The target is a cyclic nucleotide-binding domain-containing protein from Desulfosarcina.

Target sequence, possibly a single domain: MKEKAEGWEIHITEMDLFTGLDLNVMGEIADNACEEASYPGGTLIFNEGDTATALFILVHGTVELKIGGEKTVYRLNGQSDIFGWSSLVENGTYTATAVAASDIQAIKIDARKMNRVFNGHPAFGLTVYRRLSAVFNKRLSSIYHRFLSV

Starting nanobody binder, numbered sequentially along the chain: QVQLVESGGGLVQAGGSLRLSCAASESTFFFYAIGWFRQAPGPEREFVATISFLGRRTYYRNSVKGRFTISRDNAKNTVYLQMNNMKPEDTAVYYCAATRINDPTRPEDYDYWGQGTQVTVSS

A model of the two together, with the target as the first chain:
Amino acid sequence: MKEKAEGWEIHITEMDLFTGLDLNVMGEIADNACEEASYPGGTLIFNEGDTATALFILVHGTVELKIGGEKTVYRLNGQSDIFGWSSLVENGTYTATAVAASDIQAIKIDARKMNRVFNGHPAFGLTVYRRLSAVFNKRLSSIYHRFLSV
Amino acid sequence: QVQLVESGGGLVQAGGSLRLSCAASESTFFFYAIGWFRQAPGPEREFVATISFLGRRTYYRNSVKGRFTISRDNAKNTVYLQMNNMKPEDTAVYYCAATRINDPTRPEDYDYWGQGTQVTVSS
């Protein structure tokens, strides 16, 4: 089993997503859409296929992403990596199971509440979604490249 | 890189009050725990107060409990230290510092530091 698959290591941090954006809007997101979340090691954070309602910034600890029940496809280590992105997709479901592999601390962002802030600040929201799209495009390209090299 | 700027220092009479501010231009500043430290004449920076990311938890050095209050205004990207009933022993250079470690009270747990602001309490 590979601990680290190519393509899956292409991820986005809160810095990549939010750098240089309007501080007042960031404050609204913090005040209205964010909460601190702590999970003991072994905790199931969300299941593959669940309705996706939140995304997470991993502050400290390790999270495993699993597909097909038990196959770990990636491990996130608290470098402010973001997981749970399916919550930003219209009618999205989580595409992997997330499990705390250690005690973790995260910032949980309610996707609906964050999008309400974006509705009041559409240029801000557009920038966030454009940055996210760029990361996913890189992931997709990397996965195709790796698939063809096997 | 988080760049931190302290302000609000100065001279105050014993029993008076000052409010220190710690601001950053980094849009993700409020995702850091923020601590205030102080250095009087002598070798060590001592812990004063800390506030967790999003502002949910606060911790204080025992000698300042009830007199000092740490708070954050996420919309202004700023953390405050309100210092009331000040005493001459509060005289020091005050530093704000930022980290992603949970509830840290030691200077070595902090990754980014401001330049410091002088606070002088006259008797």

All structures here are computed, so every effect on binding is a prediction rather than a measurement.

The binder's Phe30, in CDR1, rests against target Met26 and Ala30, while its Arg100, in CDR3, forms a salt bridge with target Glu14 and a hydrogen bond with Ser80. Assuming the F30M+R100N variant were built, would it bind better than the parent sequence, our best design so far?

Prediction: Probably not; it would fall far short, so the starting design remains the parent. The variant finds no convincing placement on the target. Losing either the aromatic ring or the positive charge could be responsible.

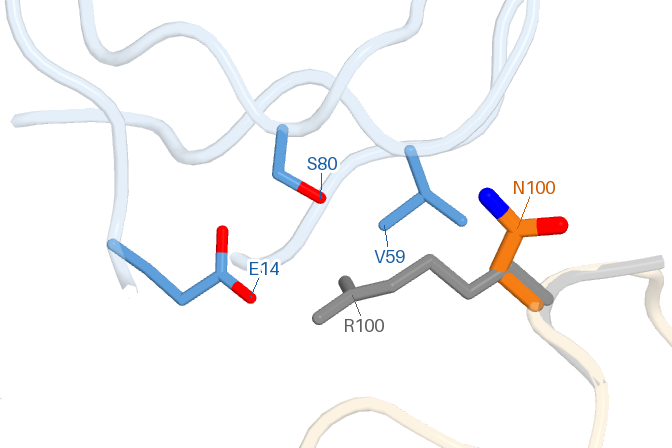
R100N laid onto the parent's pose, with the old side chain gray, the new one orange, and target Glu14, Val59 and Ser80 blue. Each close-up shows one of several predicted models, with close polar atoms joined by dashes; the text follows the consensus of the predictions, so the two can differ.

The binder's Asp103, in CDR3, has no lasting contact with the target. Relative to the parent sequence, would D103R be expected to raise or lower binding?

Prediction: Neither; binding would likely stay about the same, and the swap is not kept. Arg103 also finds no partner, which may explain why reversing the charge matters little here, although binder Phe31 loses touch with target Met26.

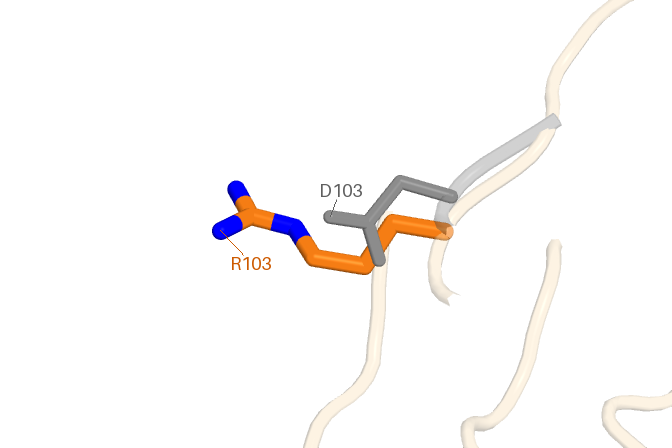
D103R, with no target residue near enough to draw.

The binder's Leu54, in CDR2, lies against target Ala30, Cys34, Glu35, Glu36 and Ile107. True or false: with L54P, the nanobody no longer binds as well as the parent sequence?

Prediction: True, it is expected to bind less well, and no reliable pose emerges. Proline restricts the backbone and lacks an amide hydrogen, so it may distort the loop beside this target strand.

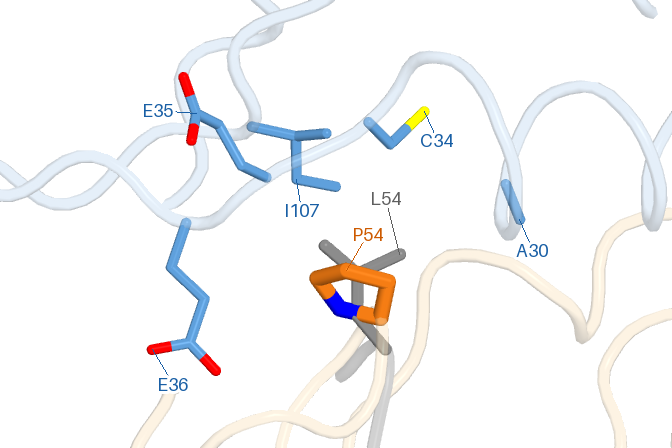
L54P beside target Ala30, Cys34, Glu35, Glu36 and Ile107.

Return to binder Arg100, the partner of target Glu14 and Ser80. True or false: compared with the parent sequence, R100L changes binding very little?

Prediction: False; predicted binding deteriorates, and the binder's placement becomes uncertain. Leucine's side chain can form neither a salt bridge nor a hydrogen bond, which probably accounts for the loss.

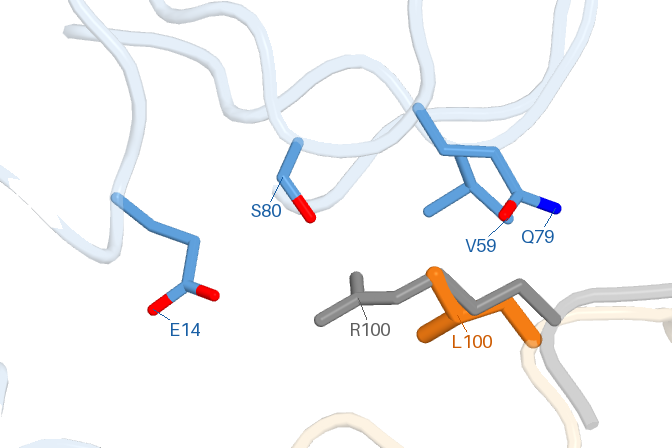
R100L near target Glu14, Val59, Gln79 and Ser80.

The binder's Phe53 meets target Glu36, Val59 and Ile107, and its neighbor Leu54 covers the target strand from Cys34 to Glu36. If F53L+L54E were built, would it bind better than the parent sequence?

Prediction: Probably not; it would fall far short, with no dependable pose. A glutamate beside target Glu35 and Glu36 may be repelled, but we cannot separate that from losing the ring at binder position 53.

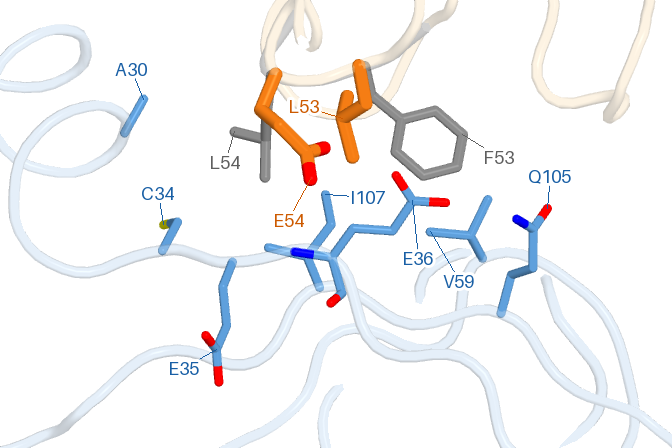
F53L+L54E laid onto the parent's pose, near target Cys34, Glu35, Glu36, Val59 and Ile107.

Stay with binder Leu54, which touches that strand as well as target Ala30 and Ile107. Would L54F be expected to raise or lower binding relative to the parent sequence?

Prediction: Neither, most likely, and leucine stays. Phenylalanine reaches the same target residues, suggesting that the site accommodates a larger hydrophobic group without rewarding it.

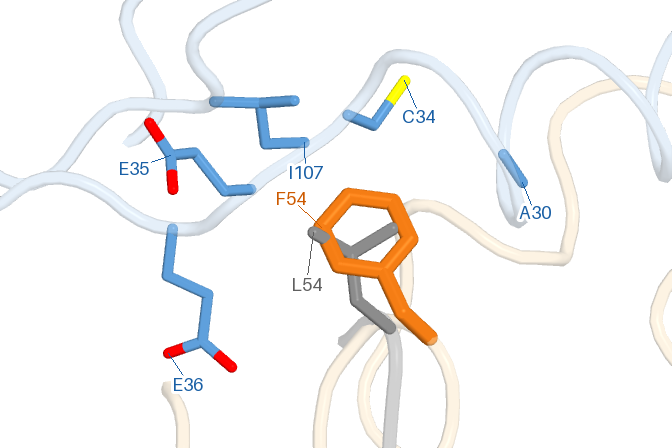
L54F beside target Ala30, Cys34, Glu35, Glu36 and Ile107.

The binder's Phe31, in CDR1, nestles among target Glu14, Met26, Ile57 and Ile107. True or false: with F31H, binding no longer matches that of the parent sequence?

Prediction: True, computed binding is far weaker, and no clear pose is found. Histidine keeps a ring but is more polar, probably a poor match for this largely hydrophobic patch.

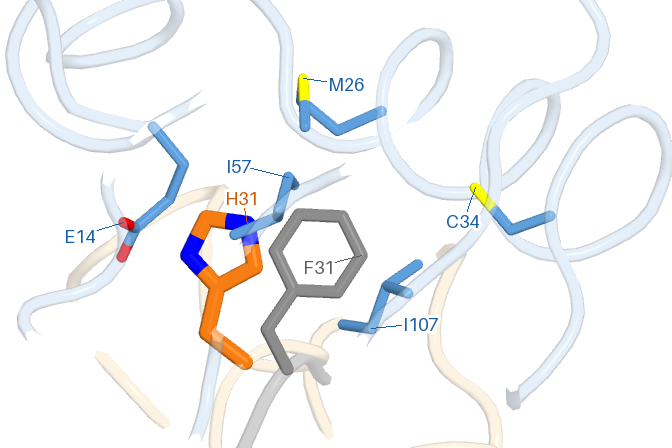
F31H laid onto the parent's pose, among target Glu14, Met26, Cys34, Ile57 and Ile107.

The binder's Thr28, also in CDR1, touches target Glu14 and Phe18. True or false: compared with the parent sequence, T28V changes binding very little?

Prediction: True, modelled binding is about even, and the swap is not kept. The similarly shaped valine retains the Glu14 contact but loses Phe18, so threonine's hydroxyl seems to contribute little.

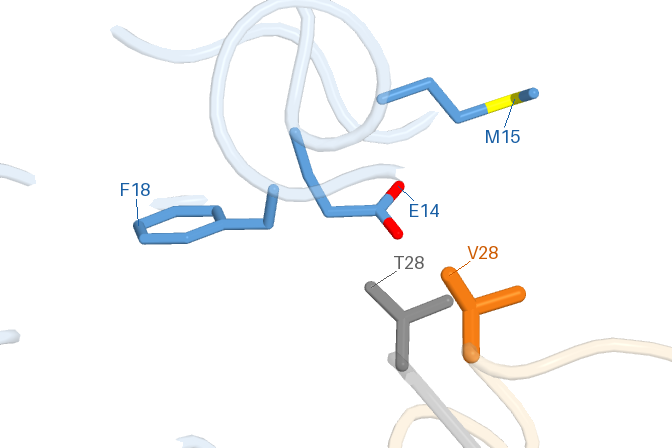
T28V near target Glu14, Met15 and Phe18.

Next door, binder Phe29 makes no consistent target contact. Assuming the F29W variant were built, would it beat the parent sequence at binding?

Prediction: Most likely, yes, and it becomes the new parent. Trp29 has no steady partner either. Elsewhere, binder Arg100 gains contact with target Val59, while binder Phe31 loses target Met26. These contacts do not clearly explain the gain.

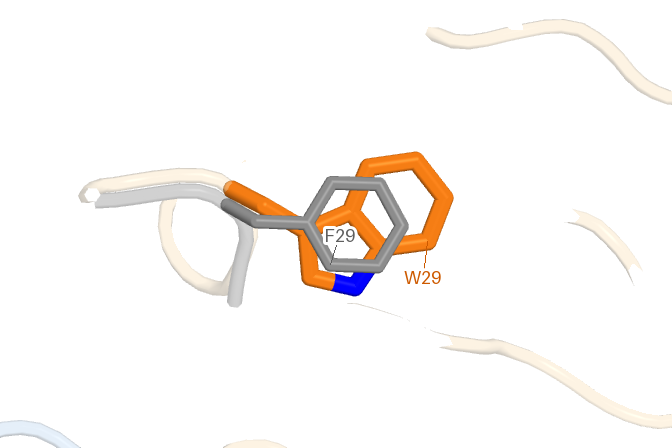
F29W, with no target residue near enough to draw.

In this parent sequence, binder Thr28 touches target Glu14 and hydrogen-bonds to it. Would T28G be expected to raise or lower binding?

Prediction: Raise it, most likely, and T28G is carried forward with F29W. Gly28 only grazes target Glu14, Leu23 and Met26, but binder Trp29 now settles against target Met26, Ile29 and Ile57. Binder Phe30 gives up target Met26 and Ala30, and binder Phe53 leaves target Glu36. Glycine's flexibility may let the loop turn its tryptophan into the hydrophobic patch.

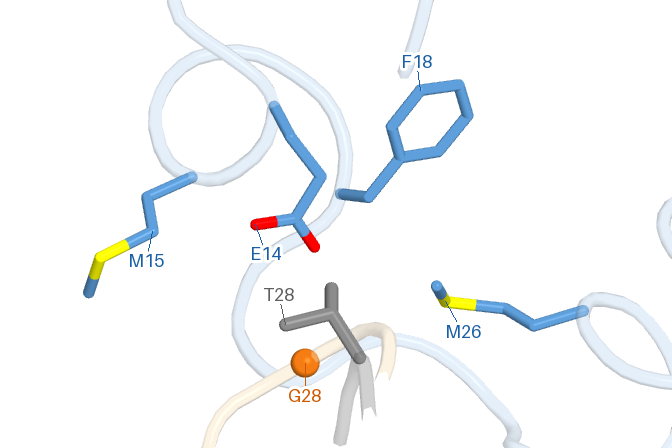
T28G near target Glu14, Met15, Phe18 and Met26.

Binder Asp103 still has no steady target partner. True or false: with D103R, the nanobody no longer binds as well as the current parent sequence?

Prediction: True, it is expected to bind far less well. Arg103 makes no lasting contact. Binder Arg100 gains a salt bridge to target Glu14 and binder Asn102 a backbone hydrogen bond to target Gln105, but binder Trp29 loses target Ile57 and Ile109, and binder Phe53 loses Gln105. The effect appears indirect: a swap tolerated in one parent may unsettle the packing of another.

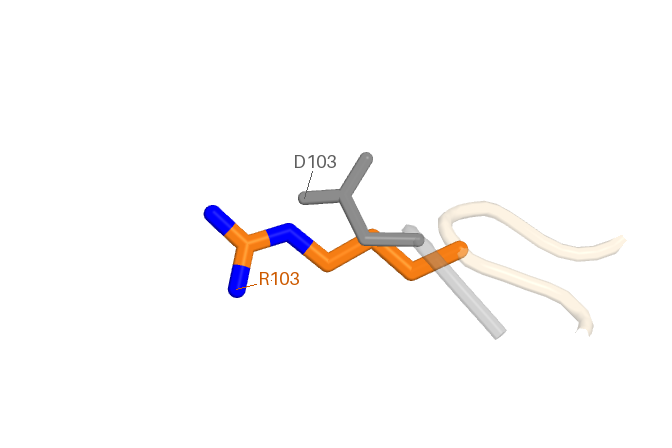
D103R, again with no target residue close enough to show.

Binder Gly28 brushes target Glu14, Leu23 and Met26, while binder Leu54 contacts target Cys34, Glu35, Glu36 and Ile107, with a backbone hydrogen bond to Glu36. If G28A+L54G were built, would it bind better than the parent sequence?

Prediction: Probably not; it would fall far short. The binder shifts, its Ala28 just reaching target Leu23 and its Gly54 skimming target Gly27 and Asp31. Binder Trp29 loses target Met26, Ile29 and Ile57, while binder Phe31 picks up Met26. Reduced CDR1 flexibility, lost CDR2 packing or both could be responsible.

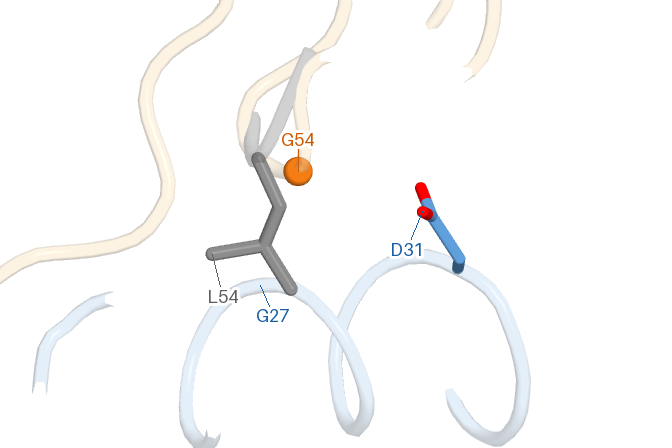
L54G near target Gly27 and Asp31, with the parent laid onto the variant's pose.

Binder Phe31 now lies against target Ile57 and Ile107, and binder Asn102, in CDR3, touches and hydrogen-bonds to target Gln105. Relative to the parent sequence, would F31L+N102A be expected to raise or lower binding?

Prediction: Raise it, most likely, and both swaps join the parent. Leu31 keeps the Ile57 contact and Ala102 still touches Gln105, while the binder's framework Asn74 loses its hydrogen bond to target Asp31. Smaller nonpolar side chains may fit this arrangement better, but the contacts show no obvious gain, and neither swap can be credited alone.

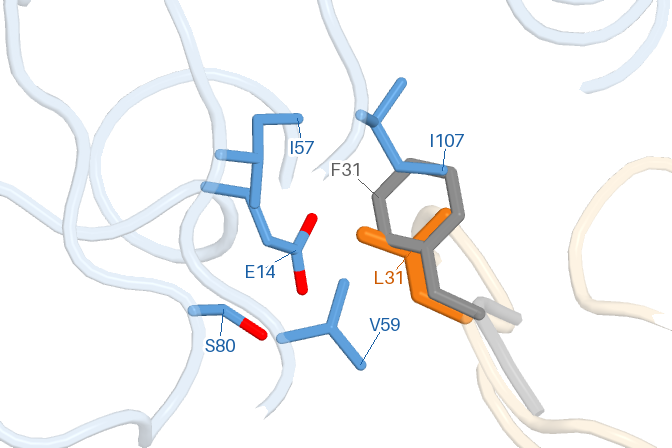
F31L among target Glu14, Ile57, Val59, Ser80 and Ile107.

Binder Trp29 now contacts target Met26, Ile29, Cys34, Ile57 and Ile109, and hydrogen-bonds to the Met26 backbone. True or false: compared with the parent sequence, W29F changes binding very little?

Prediction: False; predicted binding deteriorates. Phe29 makes no steady contact, and binder Phe30 instead meets target Met26, Ile57 and Ile107. Tryptophan's larger ring and its hydrogen-bonding NH probably suit this site better.

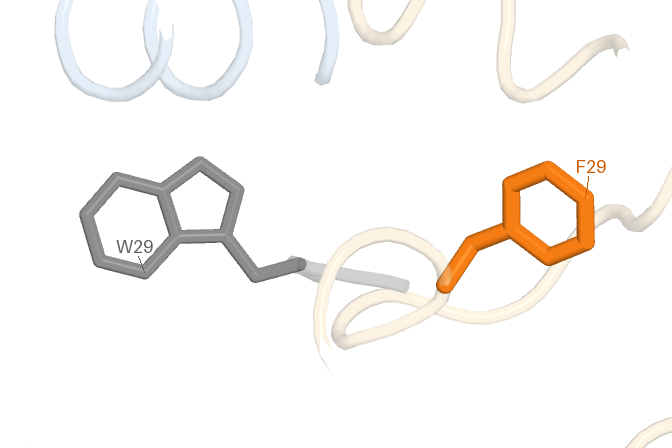
W29F, with the parent laid onto the variant's pose and no target residue near enough to draw.

Binder Leu54 still meets the target's Cys34 to Glu36 strand and Ile107. Binder Arg56, also in CDR2, hydrogen-bonds to the backbones of target Ala30 and Cys34, and lies against Glu36 with a backbone hydrogen bond. Assuming L54I+R56S were built, would it beat the parent sequence at binding?

Prediction: Probably not; it would fall short. Ile54 holds the strand but loses Ile107, and Ser56 bonds only to Glu36. Binder Phe53 gains target Glu36, while binder Arg100 loses its hydrogen bond to the backbone of target Val59. Either isoleucine's different branching or serine's short reach may be the cause.

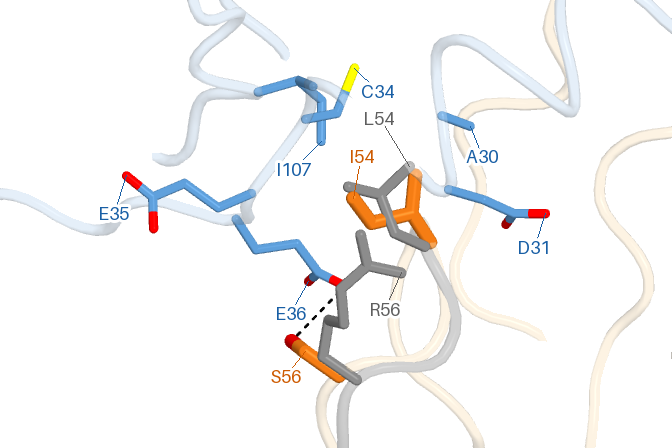
L54I+R56S near target Ala30, Cys34, Glu35, Glu36 and Ile107.

In the parent sequence, binder Arg100 leans on target Val59 and hydrogen-bonds to its backbone and to Ser80. Would R100Y be expected to raise or lower binding?

Prediction: Lower it, most likely, and by a lot. No trustworthy pose emerges. Tyrosine's rigid ring and hydroxyl probably cannot replace arginine's flexible chain and charged, hydrogen-donating tip.

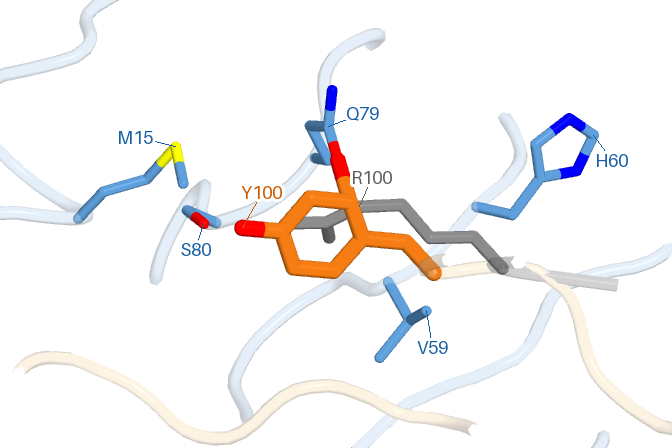
R100Y near target Met15, Val59, His60, Gln79 and Ser80.

Consider binder Arg56 alone, spanning target Ala30, Cys34 and Glu36. True or false: with R56N, the nanobody no longer binds as well as the parent sequence?

Prediction: True, modelled binding is far weaker. Asn56 touches Glu36 without the hydrogen bonds, and the binder moves. Its Trp29 leaves target Met26, Ile29 and Cys34, its Phe30 takes up Met26, and its Ser27 bonds to the backbone of target Phe18. Arginine's long reach may help hold the whole pose in place.

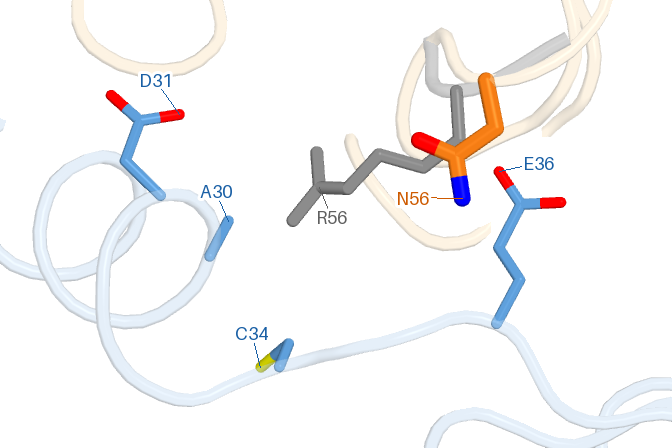
R56N near target Ala30, Asp31, Cys34 and Glu36.

Binder Phe53 rests against target Val59 and Gln105, and binder Arg100 engages target Val59 and Ser80. True or false: compared with the parent sequence, F53Q+R100V changes binding very little?

Prediction: False; computed binding deteriorates sharply, leaving no convincing pose. That agrees with the other variants lacking Arg100, although losing Phe53's ring may also contribute.

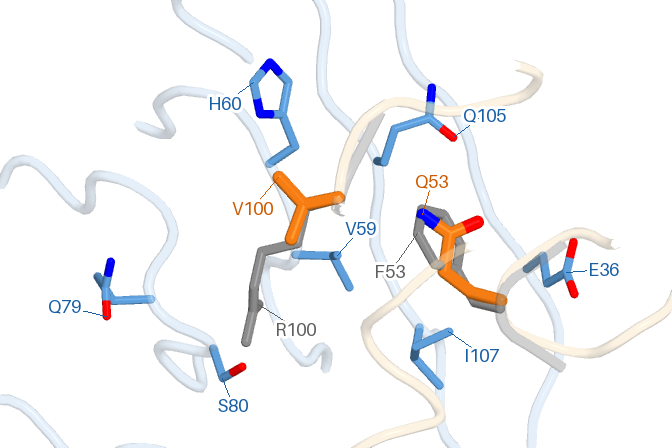
F53Q+R100V laid onto the parent's pose, near target Glu36, Val59, Ser80, Gln105 and Ile107.

The best design overall carries T28G+F29W+F31L+N102A. It is predicted to bind far better than the starting nanobody, with moderate confidence in its modelled interface.

Final sequence: QVQLVESGGGLVQAGGSLRLSCAASESGWFLYAIGWFRQAPGPEREFVATISFLGRRTYYRNSVKGRFTISRDNAKNTVYLQMNNMKPEDTAVYYCAATRIADPTRPEDYDYWGQGTQVTVSS

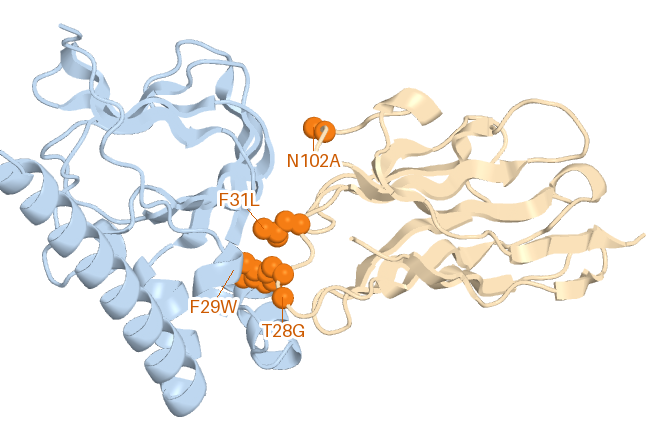
The final complex, with the target pale blue, the binder pale orange, and side chains that differ from the start as orange spheres.

What, then, does this target want from a binder? In CDR1, the predictions favor Trp29 against the hydrophobic patch of target Met26, Ile29, Cys34, Ile57 and Ile109, with a flexible Gly28 before it. Binder position 31 does best when hydrophobic, here as leucine paired with a small Ala102 against target Gln105.

In CDR2, they favor a substantial hydrophobic side chain at position 54 and a long Arg56 reaching the backbone of target Ala30 and Cys34. Binder Phe53 covers target Val59 and Gln105, though it is never swapped alone. Binder Ser52, Gly55 and Arg57, all untested, surround target Glu36 with hydrogen bonds and a salt bridge. In CDR3, the favored anchor is Arg100, bonding to target Val59 and Ser80.

The predictions argue against replacing binder Arg56 or Arg100, and against histidine at 31, proline at 54 and, once Trp29 is seated, arginine at 103. Glutamate and glycine at binder position 54 are also suspect, though each appears only alongside another swap.